Q: What are the two sequences?

A: The target is a GNAT acetyltransferase domain-containing protein from Nitrosomonas cryotolerans: MGMPPFIIRLVNWRDEAHLLRPVREAVFIKEQQIPAELEWDAFDISSLHALALAADGRPIGTARLLSDGHIGRMAVLQEWRGQCFDETTARGNAKQKIPACCD

The starting binder is a nanobody: QVQLVESGGGVVQTGDSLMLSCTVSGHISSNELVGWFRQTPRKQREFVAAIAVGSDATIYGNSVKGRFTVSRDNAKNMVYLRMNSLKPEDTAVYFCAVGDKRYFNGKPPDYYDYWGQGTQVTVSS

Here is the predicted structure of the unmutated complex.
């Protein structure tokens, strides 16, 4: 059985901000030109985050699950777009759900 | 509830300037932003520009950066889109919308909950 091309974990900001930030910087700040003061806000600390990791441990995707049930900050690095990951993240917004469509 | 009314659309010539206005009725909070979108009959809505409530930070789509300016008059509860150096490609129905900065994602229309009816801008060659 081969390894999946990526895995998804649910994490908190305190533990994994160092992996979440680079993906959001690339997608929102650099590509979408959102000012940093709008991208980074206090809701990161109180939210649950989805973190997609390539097999070599590089962060490749994020999502942010706010306490009101909304999902935001969905980002996938450009080279990874079009994988099952995009559909999985958008459809699996439940805090405890990790879709396995790429396994 | 928030209501949005656009005005200022019309027919102009290539190279002209035009200013659109968006009147916002109702309360909007510091978590929100006012955005401009445009749509032609055969295409999905395109993000144009946005301004954040409170900080007045701005975001511009790549196709309009340097030509368009979004601004806000808090006292009048108005948001403006000044469009300079207009091209026929800018012809569209322009909508203003209110969205929420907490919910940014890869598809800007998805995090805007309140929309105006739109105003037509036509740029003749």
């Amino acid at each position: 059985m081969g390894m999946p091309p990526f895995i998804i974990r649910l994490v908190n900001w305190r533990d994994e901000a160092h992996l979440l930030r680079p993906v959001r910087e690339a997608v929102f700040i650099k590509e979408q030109q959102i000012p940093a003061e709008l991208e980074w806000d206090a809701f990161d600390i109180s939210s649950l985050h989805a973190l997609a990791l390539a097999a070599d441990g590089r962060p490749i995707g994020t999502a942010r699950l706010l306490s009101d049930g909304h999902i935001g900050r969905m980002a996938v690095l450009q080279e990874w777009r079009g994988q099952c990951f995009d559909e999985t993240t958008a459809r699996g917004n439940a805090k405890q759900k990790i879709p396995a469509c790429c396994d | 509830q928030v209501q949005l009314v656009e005005s200022g659309g019309g027919v102009v010539q290539t190279g002209d300037s035009l200013m659109l206005s968006c009147t916002v009725s109702g309360h909007i909070s510091s978590n929100e932003l006012v955005g401009w979108f445009r749509q032609t009959p055969r295409k999905q809505r395109e993000f144009v520009a946005a301004i954040a409530v409170g900080s007045d930070a701005t975001i511009y789509g790549n196709s309009v950066k340097g030509r368009f300016t979004v601004s806000r008059d808090n006292a009048k509860n108005m948001v403006y889109l000044r469009m300079n150096s207009l091209k026929p490609e800018d012809t569209a129905v322009y909508f203003c919308a209110v969205g929420d900065k907490r919910y940014f994602n890869g598809k800007p229309p998805d995090y805007y909950d309140y929309w105006g009816q739109g105003t037509q801008v036509t740029v003749s060659s």

Q: Where do they meet?

A: The target site includes helical F28, Q32, L38 and F43, strand residues R64, L66, H70 and G72, and loop residues Q33, I34, P35, D68, R73 and M74. The nanobody approaches mainly through CDR2 and CDR3. Numbering is sequential along each chain, not an antibody scheme. The structures are modeled, so every effect on binding is a prediction, not a measurement.

Q: What does K107L do in the nanobody's CDR3?

A: K107 has no stable partner on the target, and replacing it is predicted to impair binding. Leucine meets target Q32 and hydrogen-bonds to it through the backbone, but binder A52 and A57 lose target L38, and binder K65 loses target Q33. Those losses may outweigh the gain. The start remains the parent sequence.

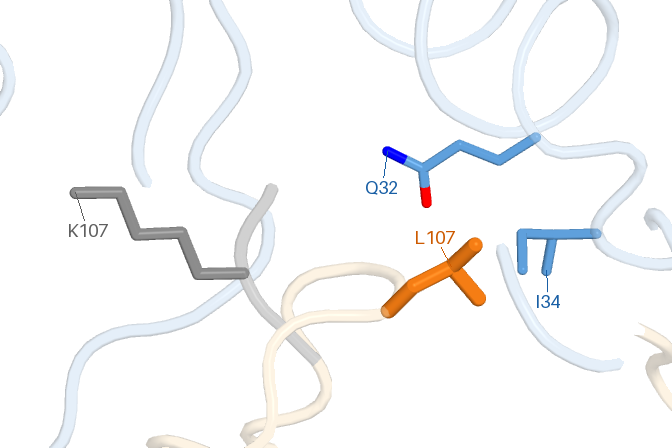
K107L near target Q32 and I34, with the old side chain gray, the new one orange and target residues blue. Each close-up shows one of several predicted models, with close polar atoms joined by dashes; some don't hold up in repeat predictions, and the text doesn't count them.

Q: And A57R, in CDR2?

A: A57 rests against target L38. The variant is expected to be a far weaker binder, and it cannot be placed on the target reliably. Arginine may be too bulky here, though that is a guess without a trustworthy structure.

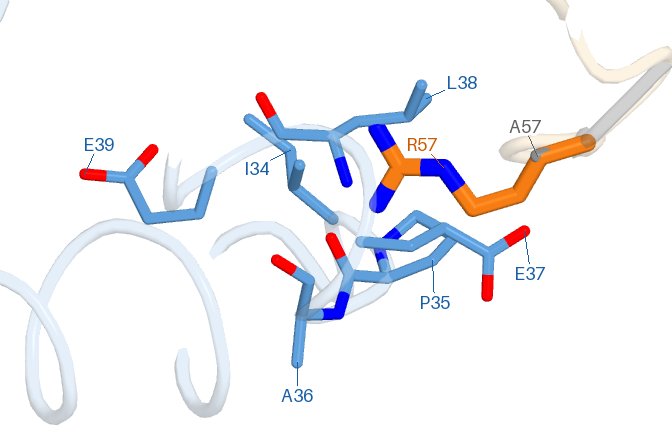
A57R laid onto the earlier pose, near target P35, E37 and L38.

Q: What about L33I+F104L+K107L+P108D?

A: Binder L33, in CDR1, makes no lasting contact, nor do K107 and P108 in CDR3. F104 lies against target I34, L38 and R73, with a backbone-to-backbone hydrogen bond to R73. Together, the mutations are predicted to improve binding, and this becomes the parent sequence.

L104 keeps that bond without the ring's packing, while L107 reaches target Q32 and I34. Binder I33 grazes target L38, D108 stays free, and binder N105 gains bonds to the target backbone at R73 and M74. No single mutation can take the credit, but K107L evidently fares differently in company.

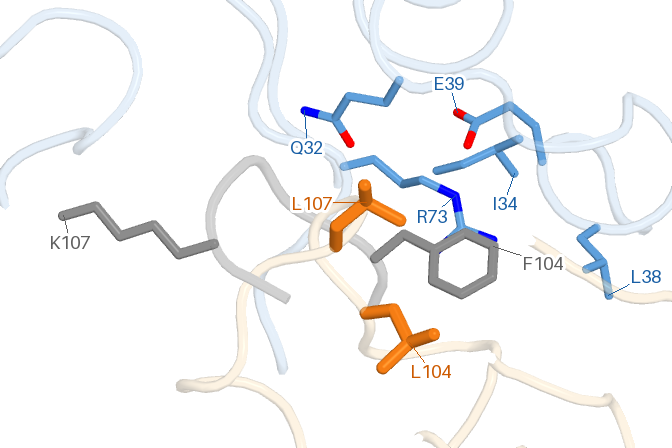
F104L and K107L with target Q32, I34, L38 and R73.

Q: How does L107Y compare?

A: L107 touches target Q32 and I34, and its backbone bonds to Q32. Tyrosine is expected to give a weaker binder. It keeps those contacts, but binder A57 loses target E37 and L38, and binder Y111 loses target M74. The larger ring may shift how the nanobody sits.

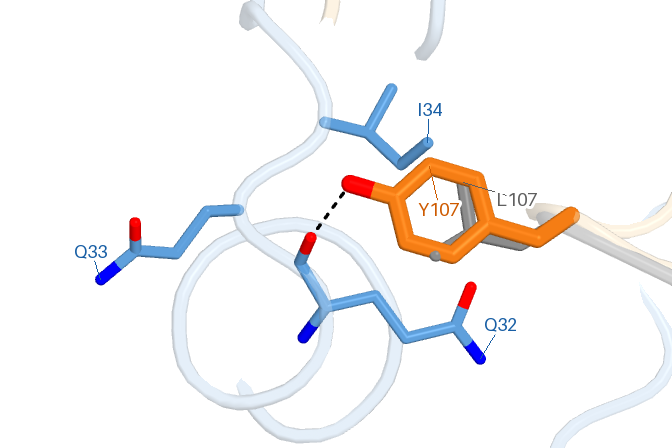
L107Y beside target Q32, Q33 and I34.

Q: What happens with N105D?

A: N105 lies against target M74 and bonds to the backbone of R73 and M74. The mutation is predicted to impair binding severely. Aspartate retains these contacts and adds target G72, while binder L107 loses target Q32. A negative charge may be costly to bury against this stretch of backbone.

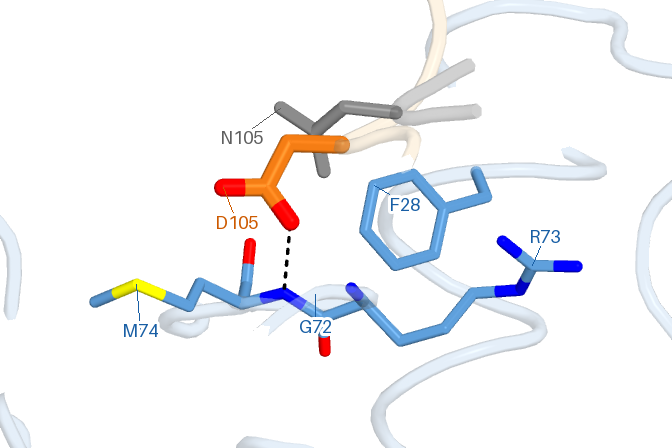
N105D among target F28, G72, R73 and M74.

Q: And N105S?

A: Replacing the same asparagine, with its bonds to target R73 and M74, is expected to make a stronger binder. Serine preserves both bonds and nestles against both residues, while binder Y111 gains target G72. A small, neutral hydroxyl probably fits more comfortably. The parent sequence now carries S105.

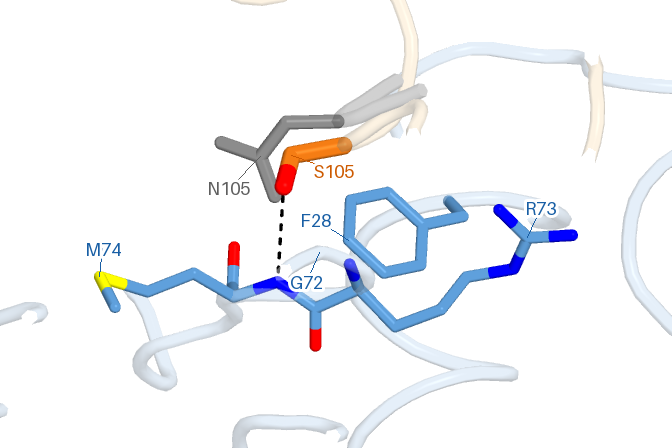
N105S with target F28, G72, R73 and M74.

Q: What comes of A57V+T58V+Y103S+L104M?

A: In CDR2, A57 touches target L38 and T58 skims target P35. In CDR3, Y103 covers target L66, D68 and H70 and bonds to D68, while L104 bonds to target R73. The prediction is that this set impairs binding.

V57 extends to target P35 and E37, and V58 and M104 behave like their predecessors, but S103 retains only H70. Losing the ring is a plausible cause, though the variant does not isolate it.

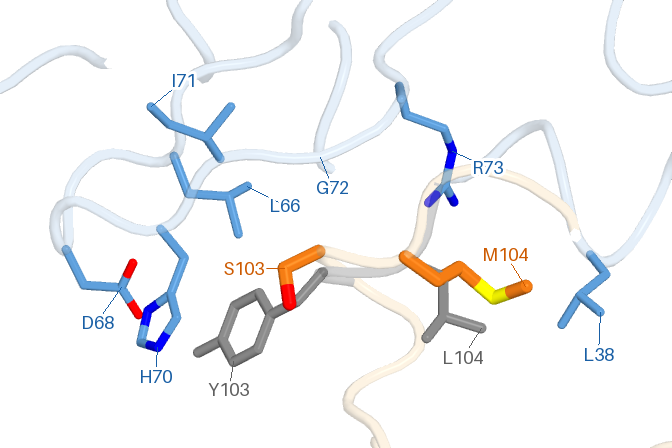
Y103S and L104M near target L66, D68, H70 and R73.

Q: What about L104F+S105P+L107Y+D108P?

A: L104 and S105 hold target R73, S105 also holds M74, L107 meets target Q32 and I34, and D108 is unengaged. A much weaker binder is expected, with no dependable docking arrangement. Proline at 105 removes both a hydroxyl and a backbone NH and could distort the loop, but any of the mutations may contribute.

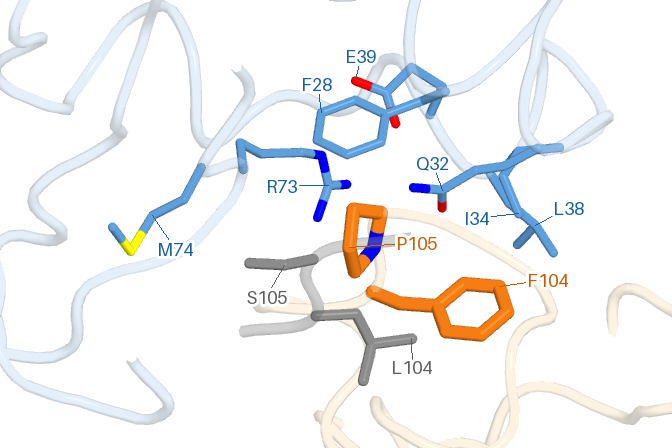
S105P and L104F near target F28, L38, R73 and M74.

Q: How does Y103D fare?

A: Y103 spans target L66, D68 and H70, hydrogen-bonding to D68. Aspartate is predicted to impair binding sharply. It touches and bonds to H70 only, and binder R102 trades its bond to target R64 for contacts that include a salt bridge with D68. The likely costs are the lost aromatic surface and a negative charge near D68.

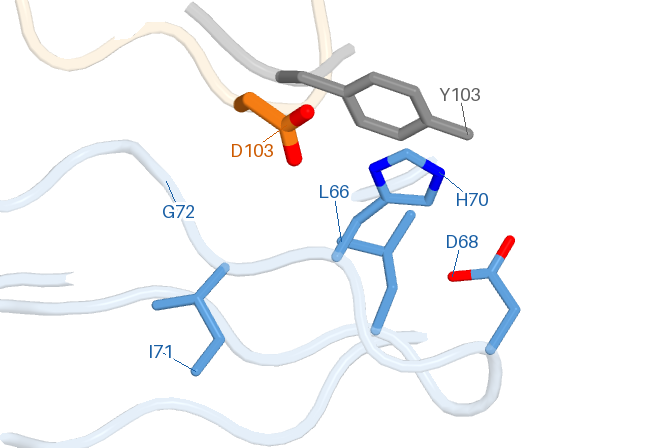
Y103D beside target L66, D68 and H70.

Q: And D113E, later in CDR3?

A: D113 has no persistent contact with the target, and predicted binding is essentially unchanged. Glutamate carries the same charge and finds no partner either. The parent sequence keeps D113.

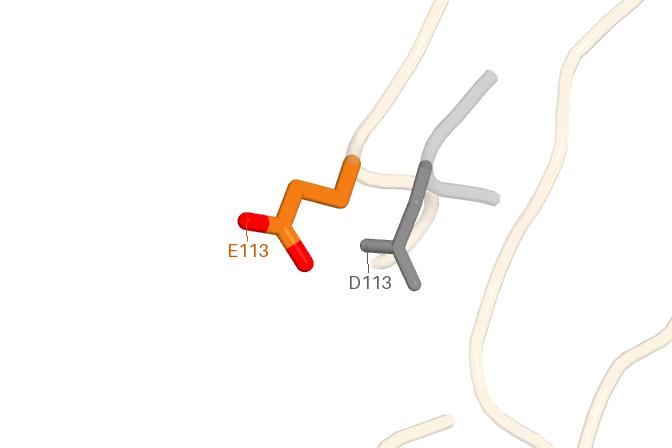
D113E, with no target residue close enough to be drawn.

Q: What does R102K do?

A: R102 leans on target F43, and its backbone bonds to target R64. Lysine is predicted to improve binding and joins the parent sequence. It keeps both contacts and adds target L66, while binder S105 gains target G72 but loses its bond to R73. The slimmer side chain may settle more easily against F43 and L66 while preserving the positive charge.

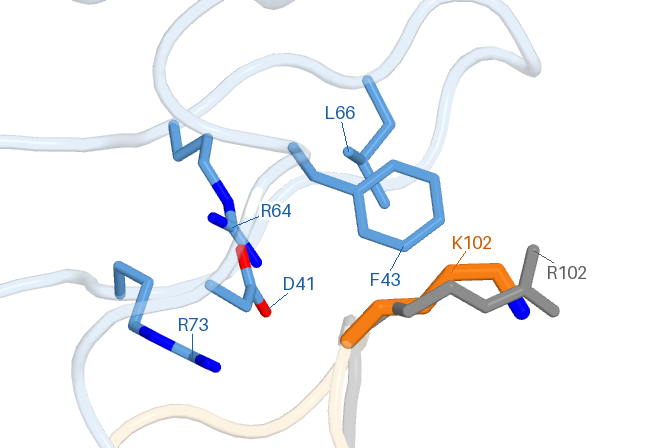
R102K among target D41, F43, R64 and L66.

Q: What about L104V?

A: L104 engages target R73 through backbone hydrogen bonds. With valine, the nanobody is expected to be a far weaker binder. The backbone-to-backbone bond disappears, although another bond to R73 survives and binder S105 regains one. Valine branches right beside the main chain, which may hinder the close approach.

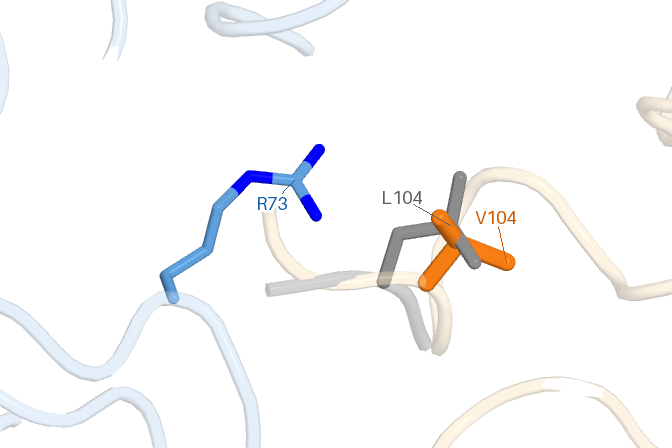
L104V next to target R73.

Q: And S105G?

A: S105 sits against target G72 and R73 and bonds to the backbone of M74. Removing its side chain is predicted to impair binding. Glycine only brushes target F28, R73 and M74, suggesting that the hydroxyl and a little bulk are both useful.

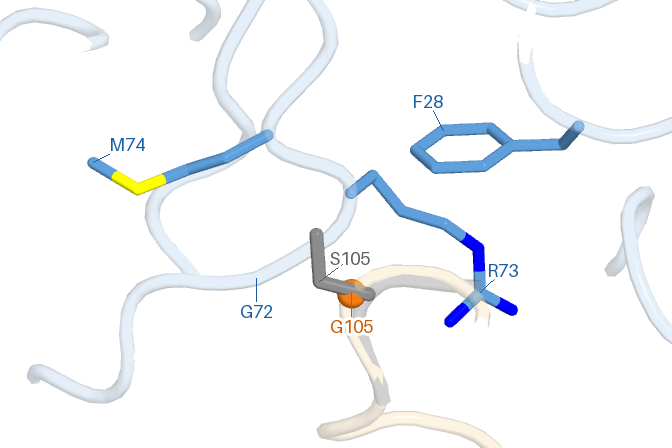
S105G near target F28, G72, R73 and M74.

Q: What follows from I33L+I59V+L104G+Y111K?

A: Binder I33 grazes target L38, and I59, in CDR2, covers target I34, P35 and L38. L104 bonds to target R73, and Y111, in CDR3, rests on target G72. This combination is predicted to impair binding greatly.

L33 reaches target L38 and K111 bonds to the backbone of target I71, but V59 keeps only I34 and G104 scarcely meets R73. Binder K65 also loses target Q33. Shrinking two hydrophobic side chains may be responsible, but the effects cannot be separated.

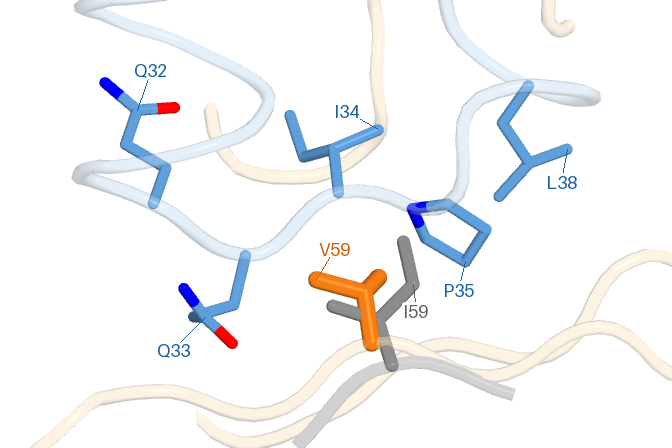
I59V with target I34, P35 and L38.

Q: How about L104I?

A: Again the mutation replaces the leucine whose backbone holds target R73. The variant is expected to be a weaker binder. Isoleucine keeps the same bonds, so the contacts do not explain the result. It shares valine's early branch, which suggests that side-chain shape matters.

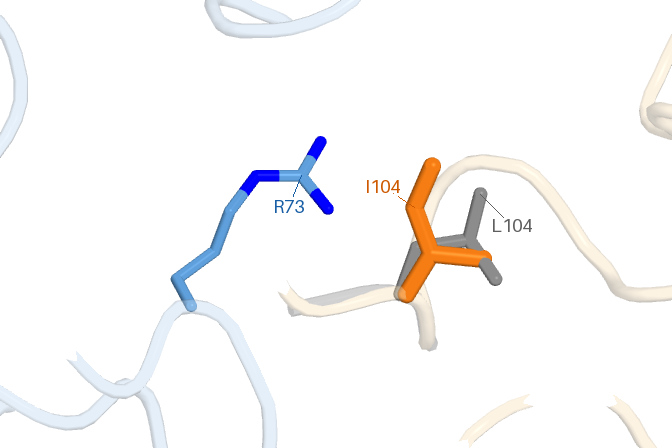
L104I next to target R73.

Q: What happens with S105E?

A: Serine contacts target G72, R73 and M74. A large impairment of binding is predicted. Glutamate touches G72 and bonds to the backbone of R73 but loses M74. Binder K101 loses its bond to R73, and L104 its backbone-to-backbone bond. As with aspartate, an acid seems poorly accommodated, and the extra length may displace the loop.

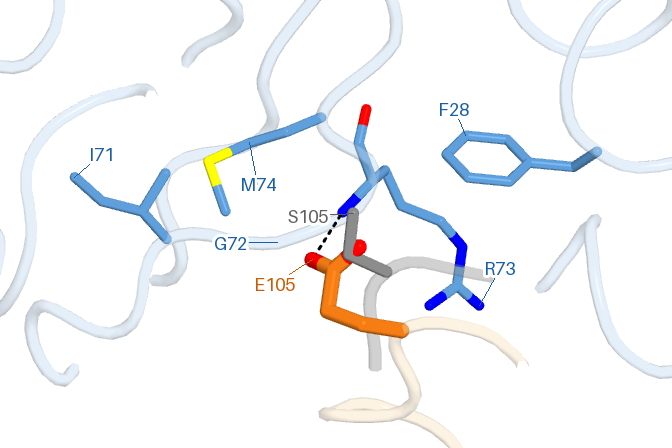
S105E among target F28, G72, R73 and M74.

Q: And S105T?

A: This replaces the same serine, seated against target G72 and R73 and bonded to M74. Threonine is expected to make a weaker binder. It bonds to the backbone of R73 and M74, but its packing moves to target F28 and M74. The added methyl may spoil a close fit.

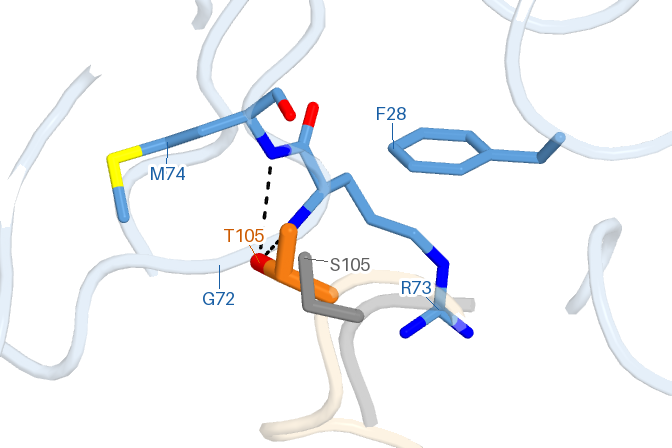
S105T with target F28, G72, R73 and M74.

Q: What does K101Q do?

A: K101, in CDR3, bonds to target R73 through its own backbone. Predicted binding stays about level. Glutamine makes the same bond, so the lysine's charge appears dispensable. The parent sequence keeps K101.

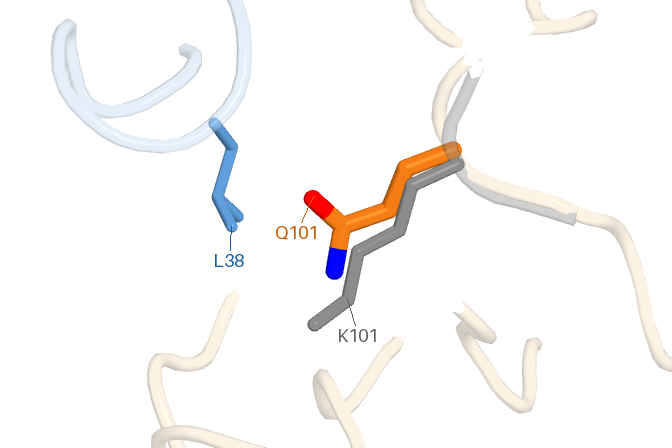
K101Q near target L38.

Q: Which design comes out best overall?

A: The one carrying L33I+R102K+F104L+N105S+K107L+P108D. It has a confidently modeled interface and is expected to be a far stronger binder than the start.

Its sequence is: QVQLVESGGGVVQTGDSLMLSCTVSGHISSNEIVGWFRQTPRKQREFVAAIAVGSDATIYGNSVKGRFTVSRDNAKNMVYLRMNSLKPEDTAVYFCAVGDKKYLSGLDPDYYDYWGQGTQVTVSS

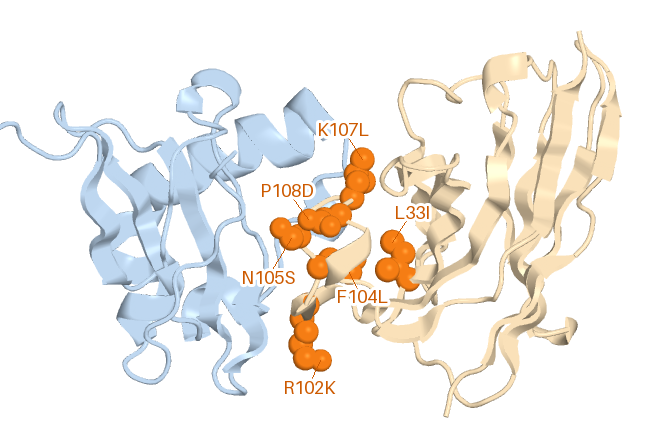
The final complex, with the target pale blue, the binder pale orange and side chains that differ from the start as orange spheres.

Q: What does this target want from a binder?

A: The predictions favor a CDR3 that fits closely along target G72, R73 and M74. Binder positions 101 and 104 hold R73 through their backbones, with lysine or glutamine serving at 101 and leucine preferred to valine or isoleucine at 104. Position 105 does best with small, neutral serine.

They also favor lysine at 102 against target F43 and L66, tyrosine at 103 across target L66, D68 and H70, and leucine over tyrosine at 107 by target Q32 and I34, though leucine does not help when added alone to the start. In CDR2, the best design keeps small A57 and hydrophobic I59 against target L38, while framework K65 bonds to target Q33.

The predictions argue against acids at 103 or 105, early branching at 104, glycine or threonine at 105, and arginine at 57.